Editing a minibinder against a Fulvivirgaceae universal stress protein

The target was a universal stress protein family protein from Fulvivirgaceae.

Target sequence: MRKTILIPTDFTITPLLLLKHVAATSAVELDVIFLYCTSLPDSITDLLFYSPKKIIEAAVTTAFSEGCAVIQNKYPEKIQSIRFELFHARSVDAFQIMAEMNGIDEAILAHTPAASRKQSFDPAPIIRKSAVPFREVDLESHAYAPERDLLTELFVSAV

Starting minibinder: HLEFLKRVYRKVMTVDKKEGLKRVAKFYREFQKLEKETKDPEIKEIAQDGKDFLKILRDYLGNN

Co-folded model of the target and the binder:
Amino acid sequence: MRKTILIPTDFTITPLLLLKHVAATSAVELDVIFLYCTSLPDSITDLLFYSPKKIIEAAVTTAFSEGCAVIQNKYPEKIQSIRFELFHARSVDAFQIMAEMNGIDEAILAHTPAASRKQSFDPAPIIRKSAVPFREVDLESHAYAPERDLLTELFVSAV
Amino acid sequence: HLEFLKRVYRKVMTVDKKEGLKRVAKFYREFQKLEKETKDPEIKEIAQDGKDFLKILRDYLGNN
Repeated sequence: MRKTILIPTDFTITPLLLLKHVAATSAVELDVIFLYCTSLPDSITDLLFYSPKKIIEAAVTTAFSEGCAVIQNKYPEKIQSIRFELFHARSVDAFQIMAEMNGIDEAILAHTPAASRKQSFDPAPIIRKSAVPFREVDLESHAYAPERDLLTELFVSAV
Repeated sequence: HLEFLKRVYRKVMTVDKKEGLKRVAKFYREFQKLEKETKDPEIKEIAQDGKDFLKILRDYLGNN
């Protein structure tokens, strides 16, 4: 059996902890989509040069990429793929269409909202109102770790 | 490619928002099928461009 799961990301520790939890507890193989939610550019110049690949490359940190690799190497039989998607809408209807377009079976949310970067927004309220199946994972309360400490936090944290 | 994308734009944008979003999903599936089945690299590129364009229309409709 194989599932496509969606994990909202702001490229902090929280989406990595969600991935670690789901990979450790899943009975099935996973295709993982990290969803990065940002506002759509409102200038004609920015829209002409709109590039999802460049936006993702600029947002992904080395620490986050290494964290993904660490988790995938720990659960190689569970995590079949990791990819990124952009989403720029704040409506339930557009989110449901995005989920249909990507074959998303389930969204994984943190019980407590994570801090987000100024250019991004948290889609959790949209997801909770949608018809897309979701579940919330209660991550134990930790002080937010700086990005340079992500690997340490992944190593010491409980699944 | 441009004239084809203009036709897609009209079919999505000249109806109400909910119908437009349904058409986004429908056309996306059609481009996915075309991309998978074709052996012609030009047609594959057209399908890929159509898929990317539909993601923009989806999010534009979702905000308006």

All structures and outcomes here are computed predictions, plausible but untested by experiment.

The first design combined A25G and K55R. Binder Ala25, in helix 2, rested against target Ile97, and binder Lys55, in helix 3, formed a salt bridge with target Glu85. Predicted binding was reduced, so the starting sequence remained the current lead. Arg55 kept the bridge and reached target Pro52, but Gly25 only grazed the target, and binder Val24 lost contact with target Met101. Glycine may have loosened the helix, although the two edits were not separated.

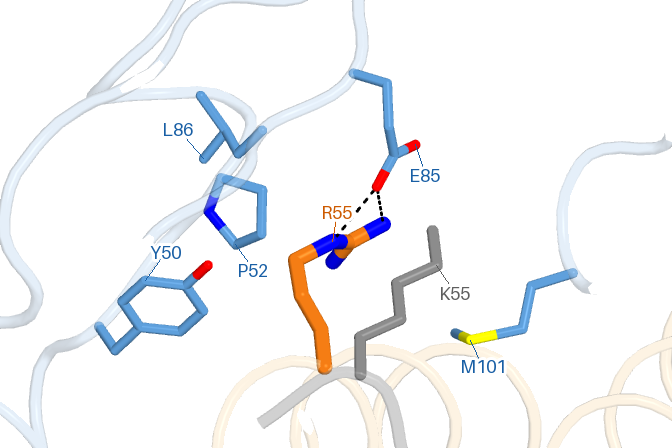
K55R near target Pro52 and Glu85, with the old side chain gray, the new one orange and target residues blue. Throughout, dashed lines are the polar contacts of just the one model drawn; the text counts only contacts that most of the models share.

A25K replaced the same alanine beside target Ile97 with lysine. The calculation disfavored it, and the binder could not be placed reliably. A long, charged side chain probably fitted poorly against this nonpolar spot.

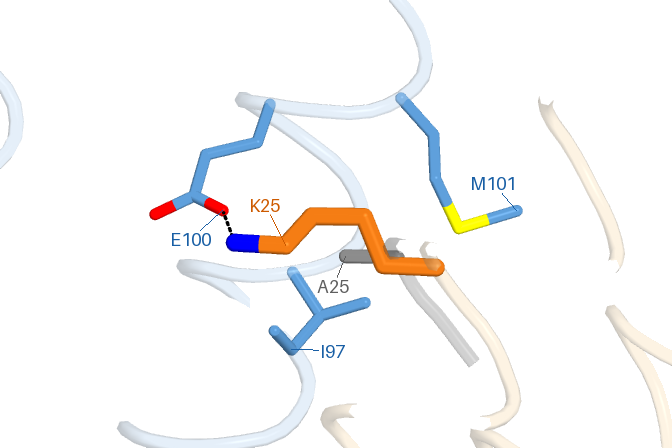
A25K with target Ile97, Glu100 and Met101.

Next came T14S and I56V. Binder Thr14, in helix 1, had no lasting target contact, while Ile56, in helix 3, lay against target Tyr50. Predicted binding improved, and this design became the current lead. Val56 still met Tyr50 with a smaller hydrophobic side chain, and Ser14 stayed off the interface. The contacts did not explain the gain or assign it to either edit.

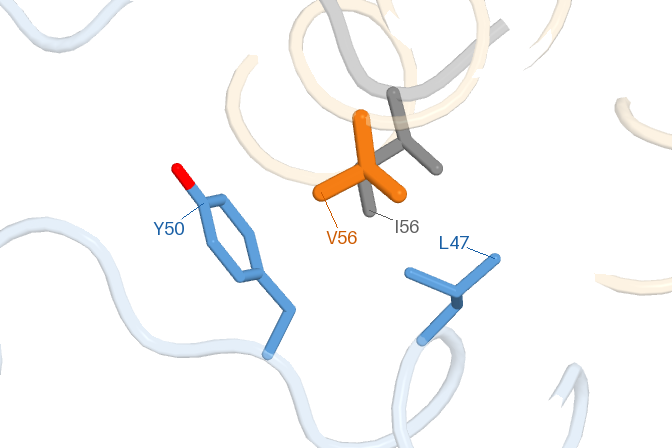
I56V with target Leu47 and Tyr50.

K6R and R29K each exchanged one positive residue for another. Binder Lys6, in helix 1, had no regular partner, and Arg29, in helix 2, formed a salt bridge with target Glu100. The pair was predicted to stabilize the complex, and both edits were carried forward. Lys29 preserved the bridge, Arg6 remained free of the target, and binder Tyr9 gained contact with target Ile44. That added packing may have helped, whichever edit brought it about.

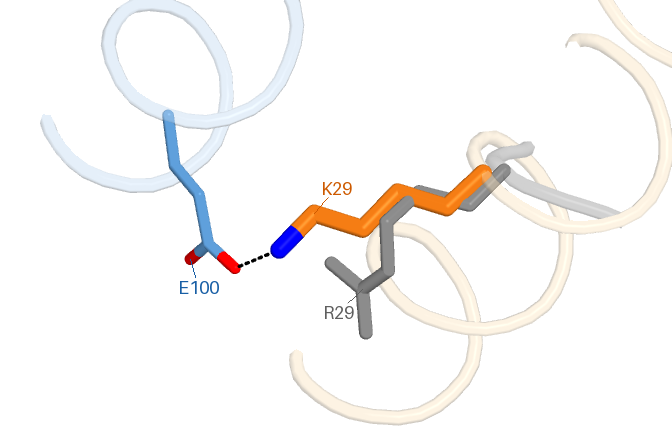
R29K with target Glu100.

L21I and Y28R both altered helix 2, where binder Leu21 touched target Asp93 and Ile97, and binder Tyr28 lay against target Met101. Predicted binding fell sharply. The binder adopted a different pose, with neither new residue holding the target. Arginine is a poor substitute for an aromatic ring beside methionine, and isoleucine suits helices less well than leucine, so either edit could have contributed.

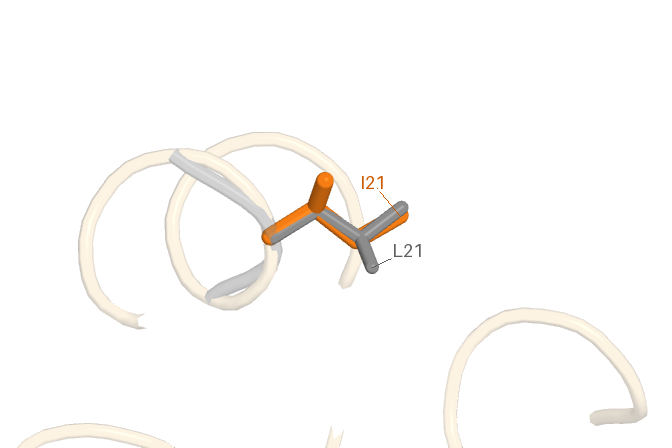
L21I, with the old binder overlaid on the new pose and no target residue near enough to draw.

D59V changed a helix 3 aspartate that sat against target Phe87, His88 and Ala89 and hydrogen-bonded to the His88 backbone. It was strongly disfavored by the calculation. The binder shifted to another pose, leaving Val59 without a stable partner. Valine's side chain cannot form hydrogen bonds, so the edit likely removed a polar anchor.

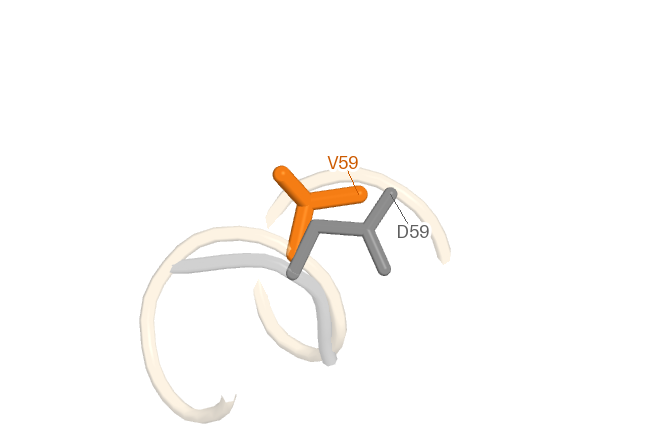
D59V, with the old binder superimposed on the new pose and no target residue within drawing range.

Another design paired L5F with N63W. Binder Leu5, in helix 1, touched target Leu48. Binder Asn63, at the end of helix 3, touched target Ala89 and hydrogen-bonded to the backbone of target His88 and Arg90. The edits were predicted to destabilize the complex greatly, and no dependable pose emerged. Tryptophan probably could not reproduce the small amide's bonds to this loop, though the larger Phe5 may also have interfered.

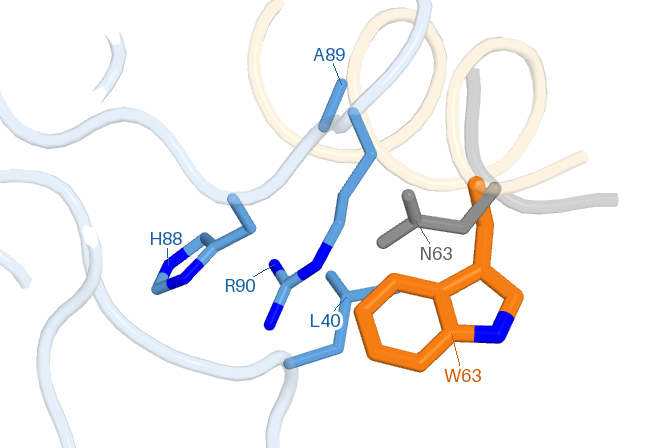
N63W with target Leu40, His88, Ala89 and Arg90.

L5F, at the position beside target Leu48, was then combined with L21A, which shortened the leucine touching target Asp93 and Ile97. Predicted binding was greatly reduced, and the binder's placement was uncertain. Alanine may have left Ile97 poorly covered, but L5F was shared with the previous design and could have contributed to both losses.

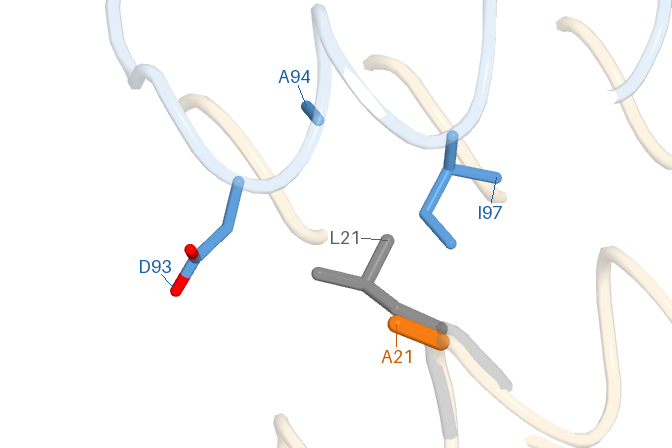
L21A overlaid on the earlier pose, with target Asp93, Ala94 and Ile97.

D59L put leucine in place of the aspartate bonded to the backbone of target His88. The calculation strongly disfavored it and found no convincing arrangement of the two proteins. As with valine, hydrophobic bulk apparently could not replace the hydrogen bond.

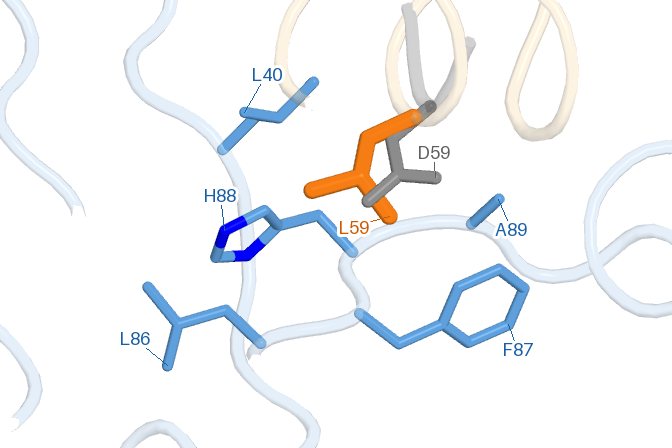
D59L overlaid on the earlier pose, with target Phe87, His88 and Ala89.

R58Y edited the neighboring arginine in helix 3, which hydrogen-bonded to the backbone of target Leu86 and lay against target Ala94, Ile97 and Met98. Predicted binding dropped steeply, with no reliable pose. Arginine offers both a long nonpolar stem and a polar tip, and a rigid tyrosine ring probably could not do both jobs here.

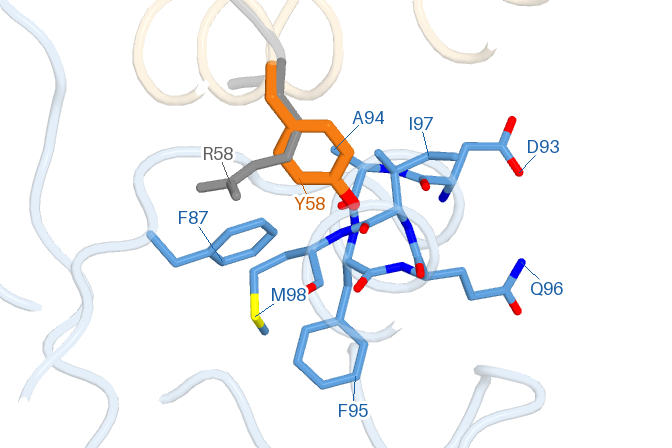
R58Y overlaid on the earlier pose, with target Phe87, Ala94, Ile97 and Met98.

A25N and D59Y came together. In the current lead, binder Ala25 lightly brushed target Ile97, Glu100 and Met101, while binder Asp59 held the target loop at His88. A large destabilization was predicted. The binder sat differently, and neither new residue kept a target contact. The result fitted a need for a small residue at 25 and aspartate at 59, without showing which mattered more.

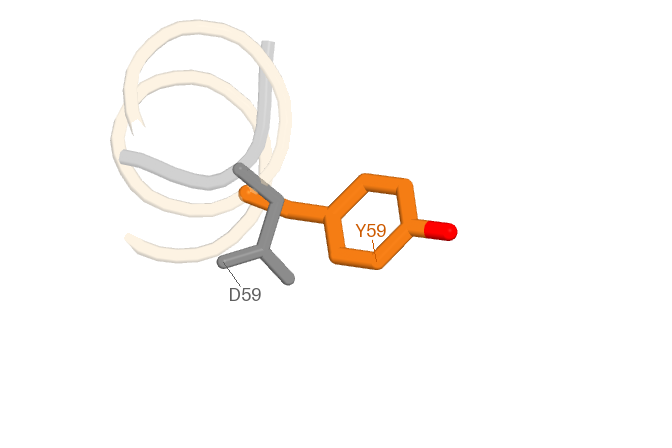
D59Y, with the old binder overlaid on the new pose and no target residue close enough to show.

G62T and N63W altered the end of helix 3. The backbone of binder Gly62 hydrogen-bonded to target Ser91, and binder Asn63 bonded to the backbone of target His88 and Arg90. This design was heavily disfavored by the calculation, and its pose was unresolved. Larger side chains may have kept the helix from approaching the loop closely.

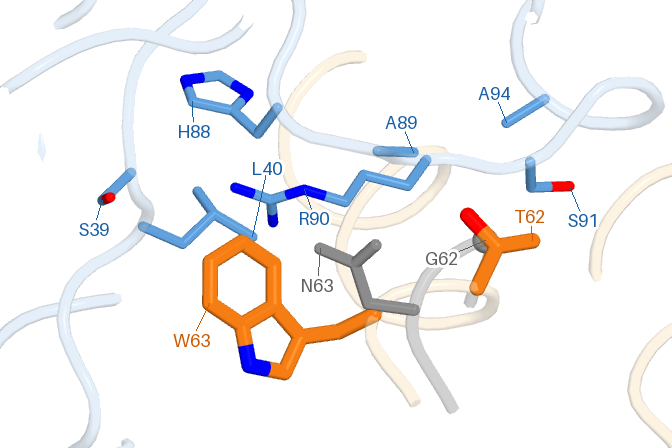
G62T and N63W with target His88, Ala89, Arg90 and Ser91.

F53L replaced a helix 3 phenylalanine that contacted target Leu48. The calculation favored it, making this design the current lead. Leu53 kept that contact, while binder Leu2 lost its own contact with Leu48. The smaller aliphatic side chain may have fitted this hydrophobic patch more comfortably, though the contacts alone did not account for the improvement.

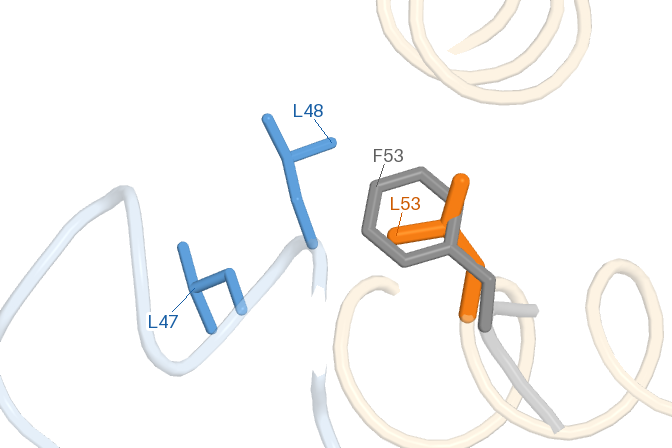
F53L with target Leu47 and Leu48.

L5Y and K29V followed. Binder Leu5 now only skimmed target Leu48, and binder Lys29 paired with target Glu100. Predicted binding was much reduced, and the binder had no trustworthy placement. Valine could not keep the salt bridge, a plausible cause, but an aromatic residue at position 5 had also accompanied earlier large losses.

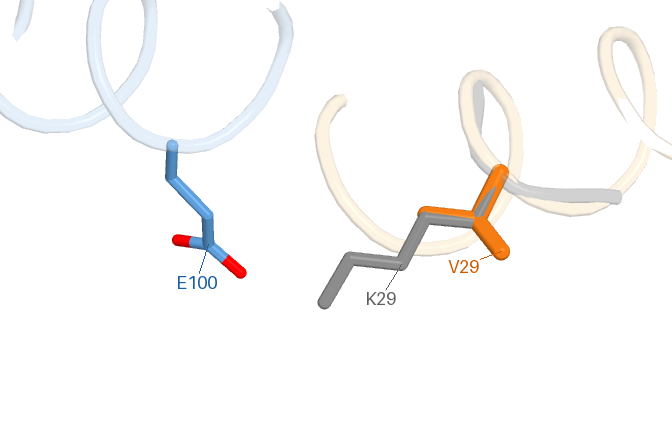
K29V overlaid on the earlier pose, with target Glu100.

Y9K exchanged the helix 1 tyrosine resting on target Ile44 for lysine. It was predicted to destabilize the complex severely. Lys9 made no lasting contact. Although binder Arg58 regained a contact with target Phe87, binder Leu53 and Tyr60 parted from target Leu48 and Leu40, respectively. The ring likely helped seat the binder across this wider hydrophobic surface.

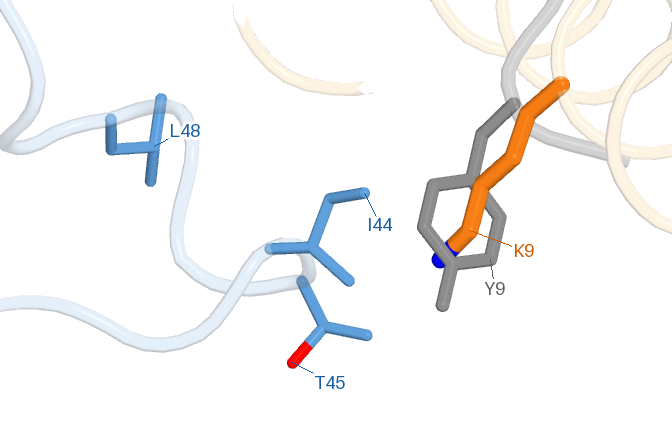
Y9K with target Ile44, Thr45 and Leu48.

H1S and E45K changed the binder's first residue and a helix 3 glutamate, neither of which had a consistent target contact. The calculation strongly disfavored the pair. Both new residues also stayed off the interface, yet binder Tyr9, Asp52 and Leu53 lost their respective contacts with target Ile44, Pro52 and Leu48. The charge reversal might have disturbed the binder's own helices, but direct contacts offered no explanation.

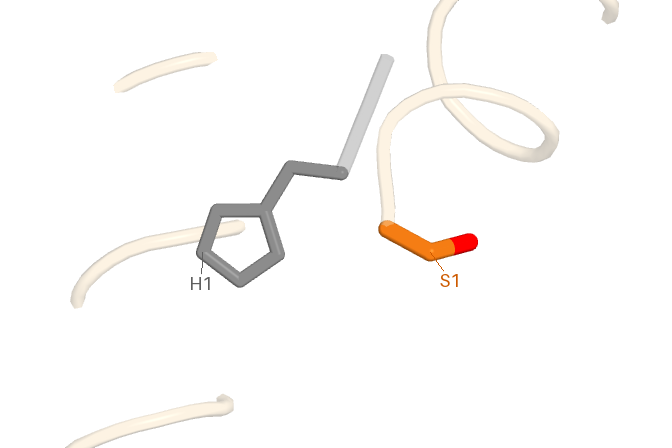
H1S, with the old binder superimposed on the new pose and no target residue near enough to draw.

The best design overall carried K6R, T14S, R29K, F53L and I56V. Its predicted binding was greatly improved over the start, and its interface was modelled with confidence.

Final sequence: HLEFLRRVYRKVMSVDKKEGLKRVAKFYKEFQKLEKETKDPEIKEIAQDGKDLLKVLRDYLGNN

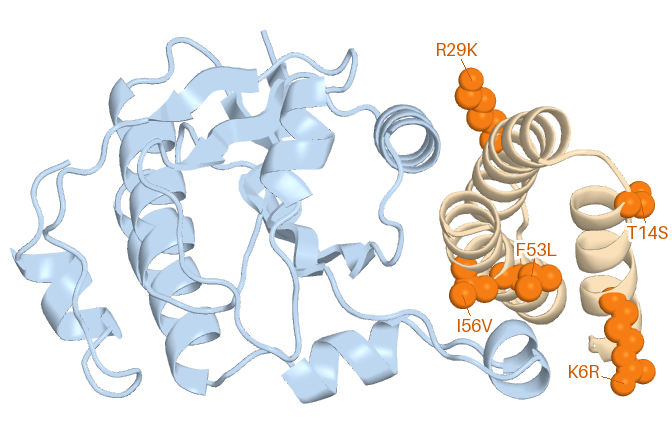
The whole final complex, with the target pale blue, the binder pale orange and side chains that differ from the start as orange spheres.

The predictions favored a binder whose helix 3 made precise hydrogen bonds with the target stretch from Leu86 to Ser91. That meant arginine at 58 and aspartate at 59, both supported by single edits, and probably glycine at 62 and asparagine at 63. Along helix 2, the favored pattern was leucine at 21, a small alanine at 25, valine at 24 and tyrosine at 28, covering target Ile97 and Met101. Positive side chains at binder positions 29 and 55 met target Glu100 and Glu85.

On the target's hydrophobic surface around Ile44, Leu47, Leu48 and Tyr50, the favored binder placed tyrosines at 9 and 60 and modest aliphatic residues at 53 and 56. Every predicted gain came from conservative edits. The calculations argued against hydrophobic replacements for the polar anchors and against lysine at 9 or 25. Less certainly, since the edits came in pairs, they also argued against aromatic residues at 5, bulk at the end of helix 3 and charge reversal at 45.